# Fitting a minibinder to a PemK/MazF family toxin

The surface this binder covers is an exposed strand edge, flanked by loops bearing aromatic and charged side chains and by a hydrophobic patch at the end of a helix. It belongs to a PemK/MazF family toxin from a type II toxin-antitoxin system of Halorussus.

Target sequence: MKYDRGDVAFGVDPFGNGKNARPWVIVSDDTHPFYGEQYVALTLTSKTWYDDGVELRDDHWVRGGMPEDSKVVTWGLGSLAHDDLDPDRWQGTLRPTAVDTCVERAVGYMGLDRQHE

Starting binder, 79 residues: GREELLRRYRDEAARKYAAARARAARGEVDLPKVVLRFKLSDGGRTSYVALRPPPRPGLTAEEVAEDMVRDLREVVDRR

Here is the predicted structure of the unmutated complex.
Amino acid sequence: MKYDRGDVAFGVDPFGNGKNARPWVIVSDDTHPFYGEQYVALTLTSKTWYDDGVELRDDHWVRGGMPEDSKVVTWGLGSLAHDDLDPDRWQGTLRPTAVDTCVERAVGYMGLDRQHE
Amino acid sequence: GREELLRRYRDEAARKYAAARARAARGEVDLPKVVLRFKLSDGGRTSYVALRPPPRPGLTAEEVAEDMVRDLREVVDRR
């Protein structure tokens, strides 16, 4: 199985010590030169009281959903190896427009939305 | 601007990867399992980015850094 843009699955947490899995939304697609081997992703959190994350609603999902209320952590970008993701813990797929919103905010947090000067 | 910021991130990634290679040569880390972590700041906000080197052997630190920053550029160019 290869993961497509919008897929949500649990995977290894590269920000932690590597022992706990976290849910991730895939934001890369088949134009990635290592598609099928590596992916770019944003993590999710159940700490929905954060102001700046993107709260996921039922109408953001094409299929599936999270068992708890979740936000996309738009300041938590990671690249993941294919084997870091667990296909048995795939949660669903977000609509493209929901992914676009998350990516736009992540770009802003990294300071990469500024025009060339 | 955007391109200058991406260039800074590439340079930082190259430095971090070169240091990781030196540590791997001393047996201190396992290079294929290295994850490079960054704190990126803009206007008082902080992003945390964790990048993996490409799954290909024989690359220089500069080549690895360019590939890692390409993940960020792809995200930017898609919006």

The binder's second strand pairs with the backbone of target Trp75, Leu77 and Ser79. The following loop lies against target Phe34, and both binder helices reach target Leu112. All structures and changes in binding here come from computation, not measurement.

Each round makes one or more swaps in the parent sequence, the best design so far. Residues belong to the binder unless marked as the target's.

## Round 1

Is Tyr48 to Phe an improvement or a regression in predicted binding?

Result: A regression. Tyr48, on the second strand, rests against target Phe15 and forms backbone hydrogen bonds with target Trp75 and Leu77. With Phe, the binder cannot be placed reliably. The lost hydroxyl appears to matter, although these contacts do not show why.

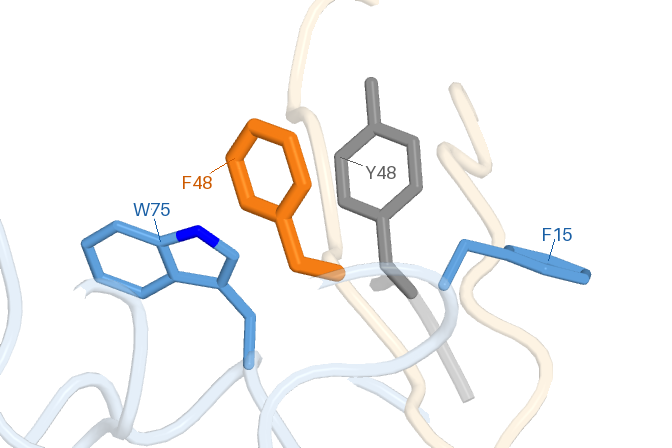
Tyr48 to Phe near target Phe15 and Trp75, with the old side chain gray, the new one orange and target residues blue. Here and below, any dashes link polar atoms that lie close in one sampled model; the text follows the consensus of the predictions, so the two can differ.

## Round 2

True or false: Arg2 to Asn with Pro55 to Tyr leaves predicted binding about the same?

Result: False; predicted binding is weaker. In the parent sequence, Arg2 on the first helix touches target Leu112, and loop residue Pro55 nestles against target Phe34, Glu37 and Gln38. The variant's placement is uncertain. Losing proline's rigidity may loosen the loop, but either swap could be responsible.

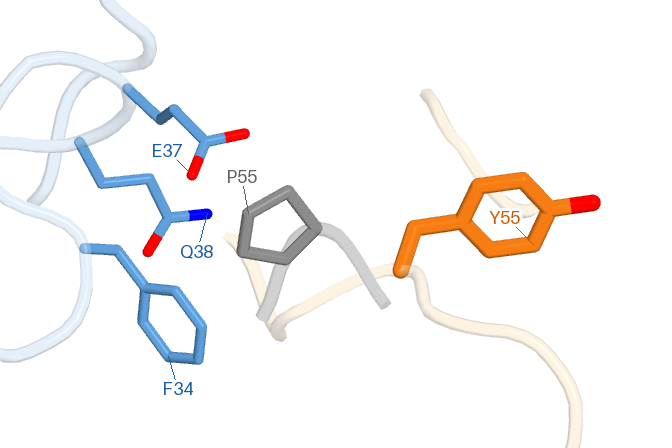
Pro55 to Tyr, overlaid on the parent's pose, with target Phe34, Glu37 and Gln38.

## Round 3

Consider Asp67 to Pro with Leu72 to Lys. Does the pair raise, lower or preserve predicted binding?

Result: It lowers it. Both positions lie in the second helix, where Asp67 grazes target Phe34 and Leu72 brushes target Leu77, Met110 and Leu112. No dependable complex emerges. A proline within a helix and a charge in hydrophobic surroundings are both plausible causes.

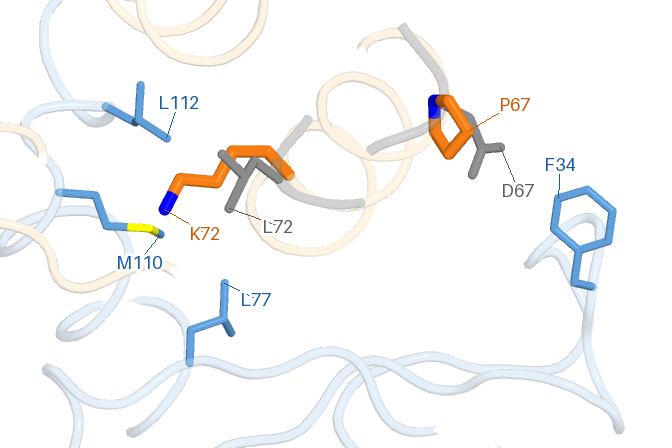
Asp67 to Pro and Leu72 to Lys, overlaid on the parent's pose, with target Phe34, Leu77, Met110 and Leu112.

## Round 4

Does Leu51 to Met improve on the parent sequence or set it back?

Result: It improves predicted binding and is carried forward. Leu51, on the second strand, only just reaches target Ser79, whereas Met settles against target Val40, Gly78 and Ser79. Its longer, unbranched side chain probably fits the space beside the paired strands better.

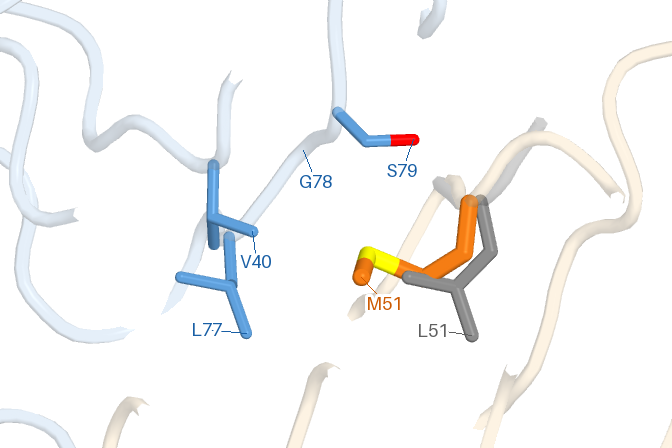
Leu51 to Met with target Val40, Leu77, Gly78 and Ser79.

## Round 5

True or false: the Arg56 to Lys variant is predicted to bind about as well as its parent?

Result: False; it is expected to bind worse. Loop residue Arg56 lies against target Phe34 and forms a salt bridge with target Glu37. Lys keeps the charge but holds no lasting contact, suggesting that arginine's reach and flat guanidinium group matter here.

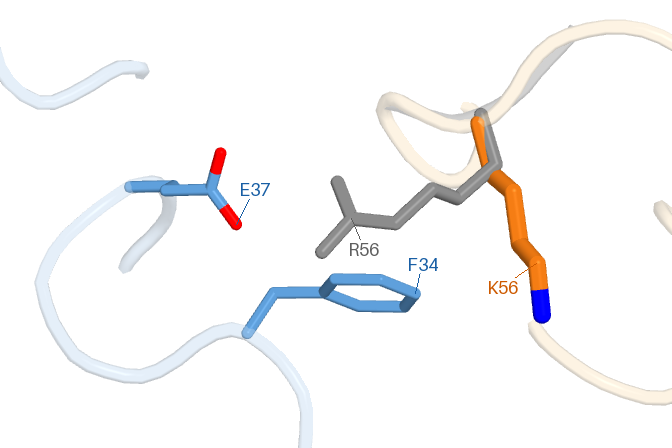
Arg56 to Lys with target Phe34 and Glu37.

## Round 6

Do Tyr48 to Leu and Met51 to Phe together raise, lower or preserve modelled binding?

Result: They lower it sharply. The second strand gives up both its aromatic ring beside target Phe15 and its flexible side chain against target Val40, Gly78 and Ser79. The binder has no convincing placement, and the effects of the two swaps cannot be separated.

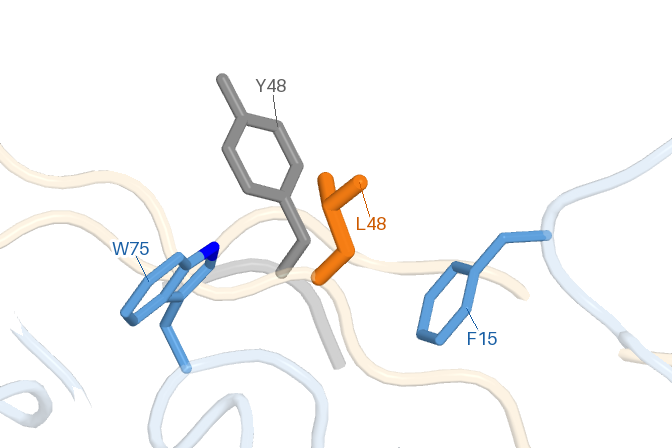
Tyr48 to Leu with target Phe15 and Trp75.

## Round 7

For predicted binding, is Asp42 to Pro a step forward or back?

Result: A large step back. Asp42, on the first strand, touches target Gly111; with Pro, the binding arrangement becomes uncertain. Proline lacks a backbone amide hydrogen and restricts the chain's angles, so it may distort the strand.

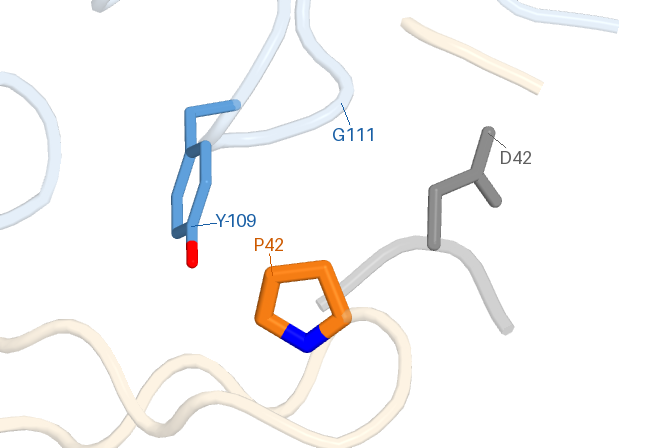
Asp42 to Pro, overlaid on the parent's pose, with target Tyr109 and Gly111.

## Round 8

Claim: Arg70 to Gln makes little difference to computed binding. True or false?

Result: False; computed binding is far worse. Arg70 extends from the second helix onto target Pro33. The shorter, neutral Gln may be unable to cover that ring, though the variant's pose is too uncertain to tell.

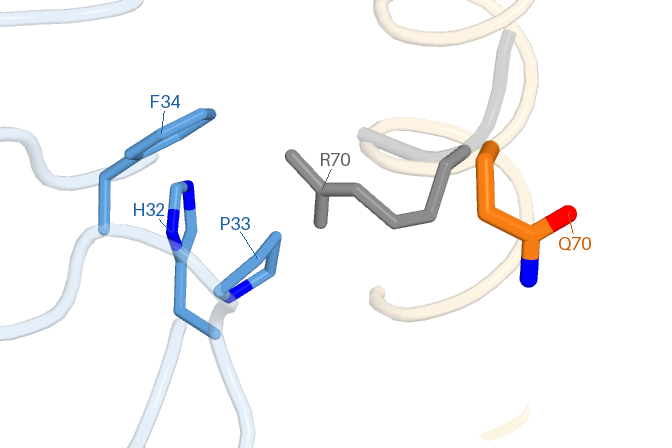
Arg70 to Gln with target His32, Pro33 and Phe34.

## Round 9

Consider Glu3 to Gln. Does predicted binding rise, fall or hold?

Result: It falls. Neither side chain keeps a steady hold on the target from this first-helix position, so the contacts do not explain the cost of removing the charge.

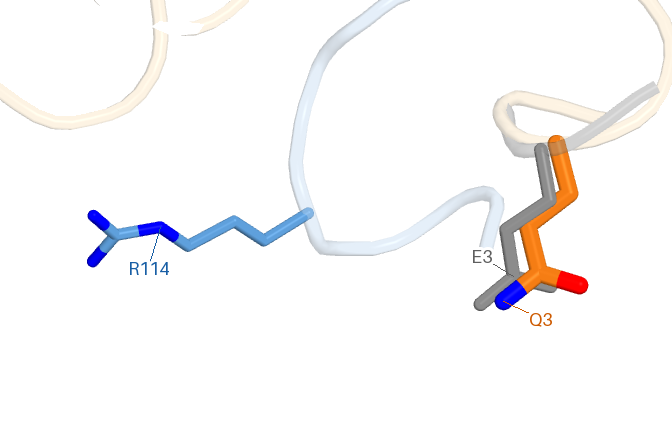
Glu3 to Gln with target Arg114.

## Round 10

Is Tyr48 to Phe with Arg56 to Gln an improvement or a regression?

Result: A large predicted regression, with no reliable pose. The pair removes the hydroxyl from the ring beside target Phe15 and the charge that pairs with target Glu37. Tyr48 to Phe alone costs less in round 1, hinting that Gln56 adds harm, although the parent sequences differ.

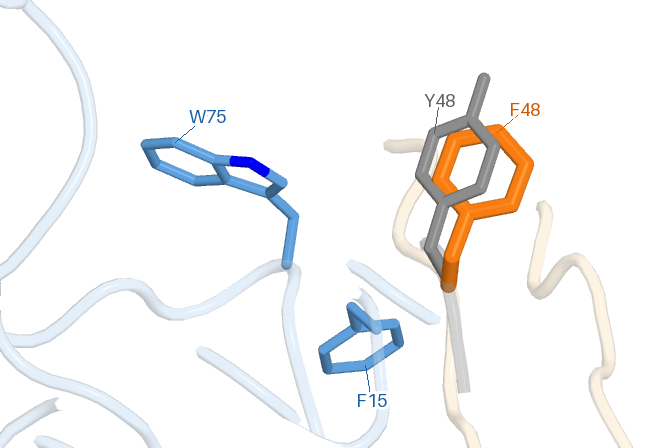
Tyr48 to Phe, overlaid on the parent's pose, with target Phe15 and Trp75.

## Round 11

True or false: the Val76 to Pro variant matches the parent sequence in modelled binding?

Result: False; it falls far short. Val76, late in the second helix, meets the hydrophobic side chains of target Val107 and Leu112. The variant finds no clear position on the target, perhaps because proline disrupts the helical turn that presents this contact.

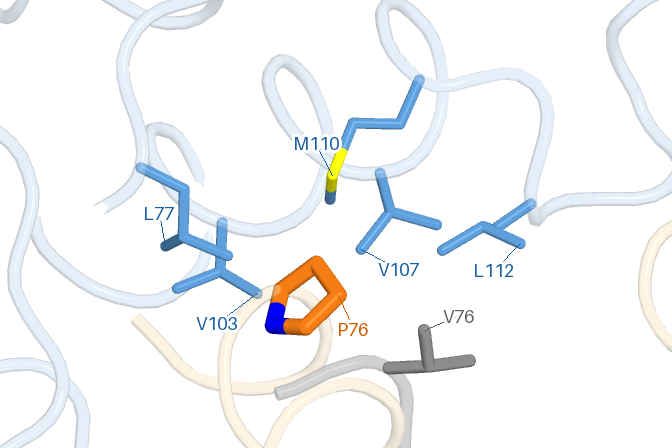
Val76 to Pro, overlaid on the parent's pose, with target Leu77, Val103, Val107, Met110 and Leu112.

## Round 12

Take Ala50 to His with Arg70 to Lys. Is predicted binding raised, lowered or preserved?

Result: Greatly lowered. Ala50 tucks against target Pro14 and Phe15 while its backbone pairs with target Leu77 and Ser79, and Arg70 covers target Pro33. The variant's contacts are unresolved. His may crowd the strand pairing, but Lys70 could also contribute.

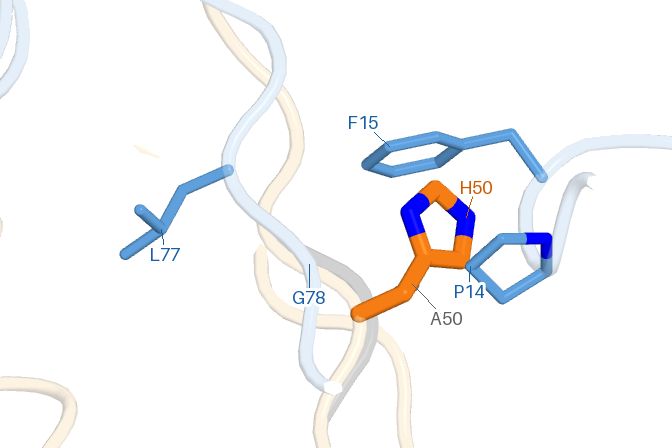
Ala50 to His, overlaid on the parent's pose, with target Pro14, Phe15, Leu77 and Gly78.

## Round 13

Do Leu5 to Ile and Arg37 to Met bring a gain or a loss in computed binding?

Result: A large loss, leaving no trustworthy pose. Leu5, on the first helix, leans on target Gly111 and Leu112. Arg37, on the first strand, hydrogen-bonds to the backbone of target Pro14. Met's side chain cannot donate that bond, and Ile branches closer to the helix backbone; either change might hurt.

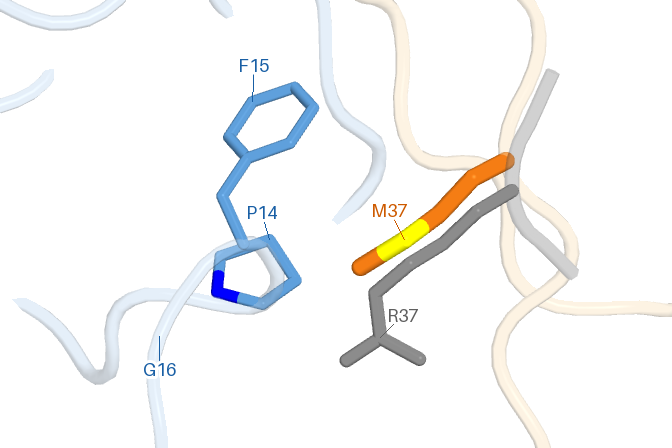
Arg37 to Met, overlaid on the parent's pose, with target Pro14, Phe15 and Gly16.

## Round 14

Claim: Glu74 to Ser leaves predicted binding roughly unchanged. True or false?

Result: False; predicted binding improves, and Ser74 joins the parent sequence. Glu74, on the second helix, skims target Thr31 and His32, and Ser lightly touches these and target Pro33.

Elsewhere, Arg37 gains a hydrogen bond to the backbone of target Gly16, Arg52 meets target Gln38, and Val49 shifts from target Leu77 to target Met110. Ser47 loses its hydrogen bonds to the backbone of target Tyr109 and Met110. The smaller, neutral side chain may let the interface resettle.

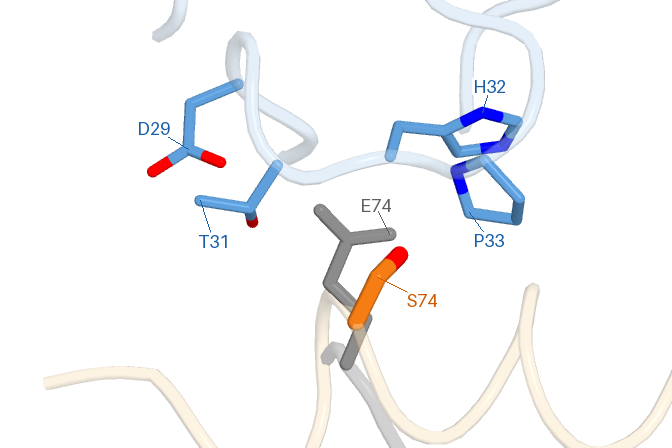
Glu74 to Ser with target Asp29, Thr31, His32 and Pro33.

## Round 15

Consider Asp42 to Ser with Arg79 to Asp. Do they raise, lower or preserve modelled binding?

Result: They raise it, and both are kept. In the parent sequence, Asp42 only skirts target residues Gly108 through Gly111, whereas Ser hydrogen-bonds to target His116. The terminal Arg79 sits near the like charge of target Arg114; Asp removes that likely repulsion while making little contact itself. Arg78 also gains contact with target Arg5, and Ser47 loses contact with target Trp75. Either swap, or both, may supply the benefit.

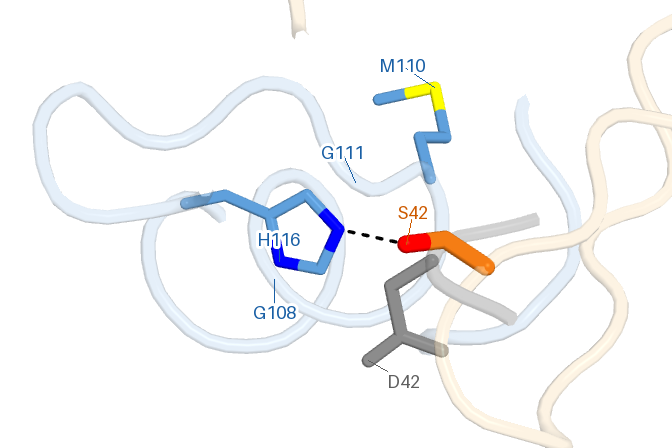
Asp42 to Ser with target Gly108, Met110, Gly111 and His116.

## Round 16

Is Gly58 to Asp an improvement or a regression in predicted binding?

Result: A large regression. Neither residue holds a contact with the target, but neighbours in the loop change. Pro55 leaves target Glu37 and Gln38, and Arg56 loses its salt bridge to target Glu37, although strand residue Val49 regains target Leu77. Glycine may allow a loop shape that Asp disfavours.

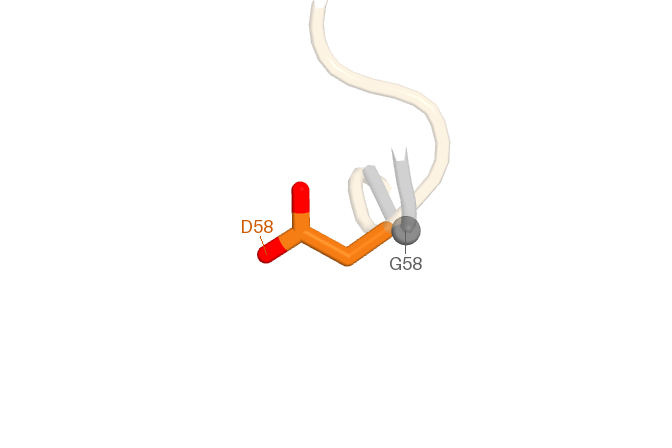
Gly58 to Asp, with no target residue near enough to draw.

## What this target wants from a binder

The best design comes from round 15 and combines Leu51 to Met, Glu74 to Ser, Asp42 to Ser and Arg79 to Asp. It is predicted to bind far better than the starting binder, with a confidently modelled interface.

Final binder: GREELLRRYRDEAARKYAAARARAARGEVDLPKVVLRFKLSSGGRTSYVAMRPPPRPGLTAEEVAEDMVRDLRSVVDRD

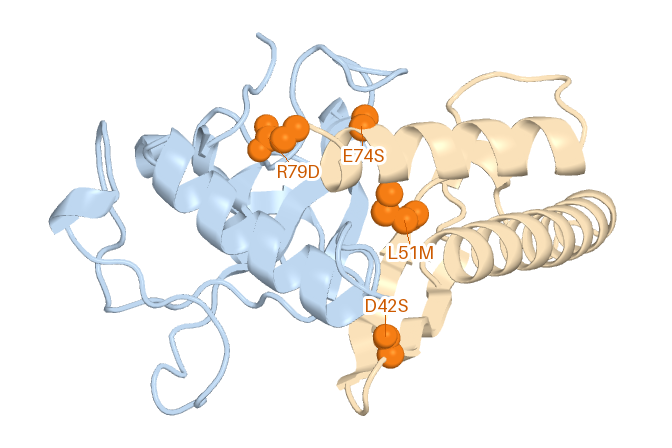
The whole final complex, with the target pale blue, the binder pale orange and side chains that differ from the start as orange spheres.

The predictions favour a binder strand paired with target Trp75, Leu77 and Ser79, carrying tyrosine at 48, a small alanine at 50 and a flexible methionine at 51. The following loop does best with Pro55 against target Phe34, Arg56 bridging to target Glu37, and glycine at 58.

Around that core, the favoured design covers target Leu112 with hydrophobic Leu5, Leu6 and Val76, lays Arg70 over target Pro33, and uses Arg37 to reach the backbone of target Pro14. At the edges, the predictions prefer a small, neutral serine at 74, and Ser42 with Asp79 as a pair.

They disfavour proline at the strand and helix positions tried, along with seemingly mild swaps such as Tyr48 to Phe and Arg56 to Lys. They also argue for keeping Glu3 and Gly58: a residue that makes no steady contact with the target is not necessarily free to change.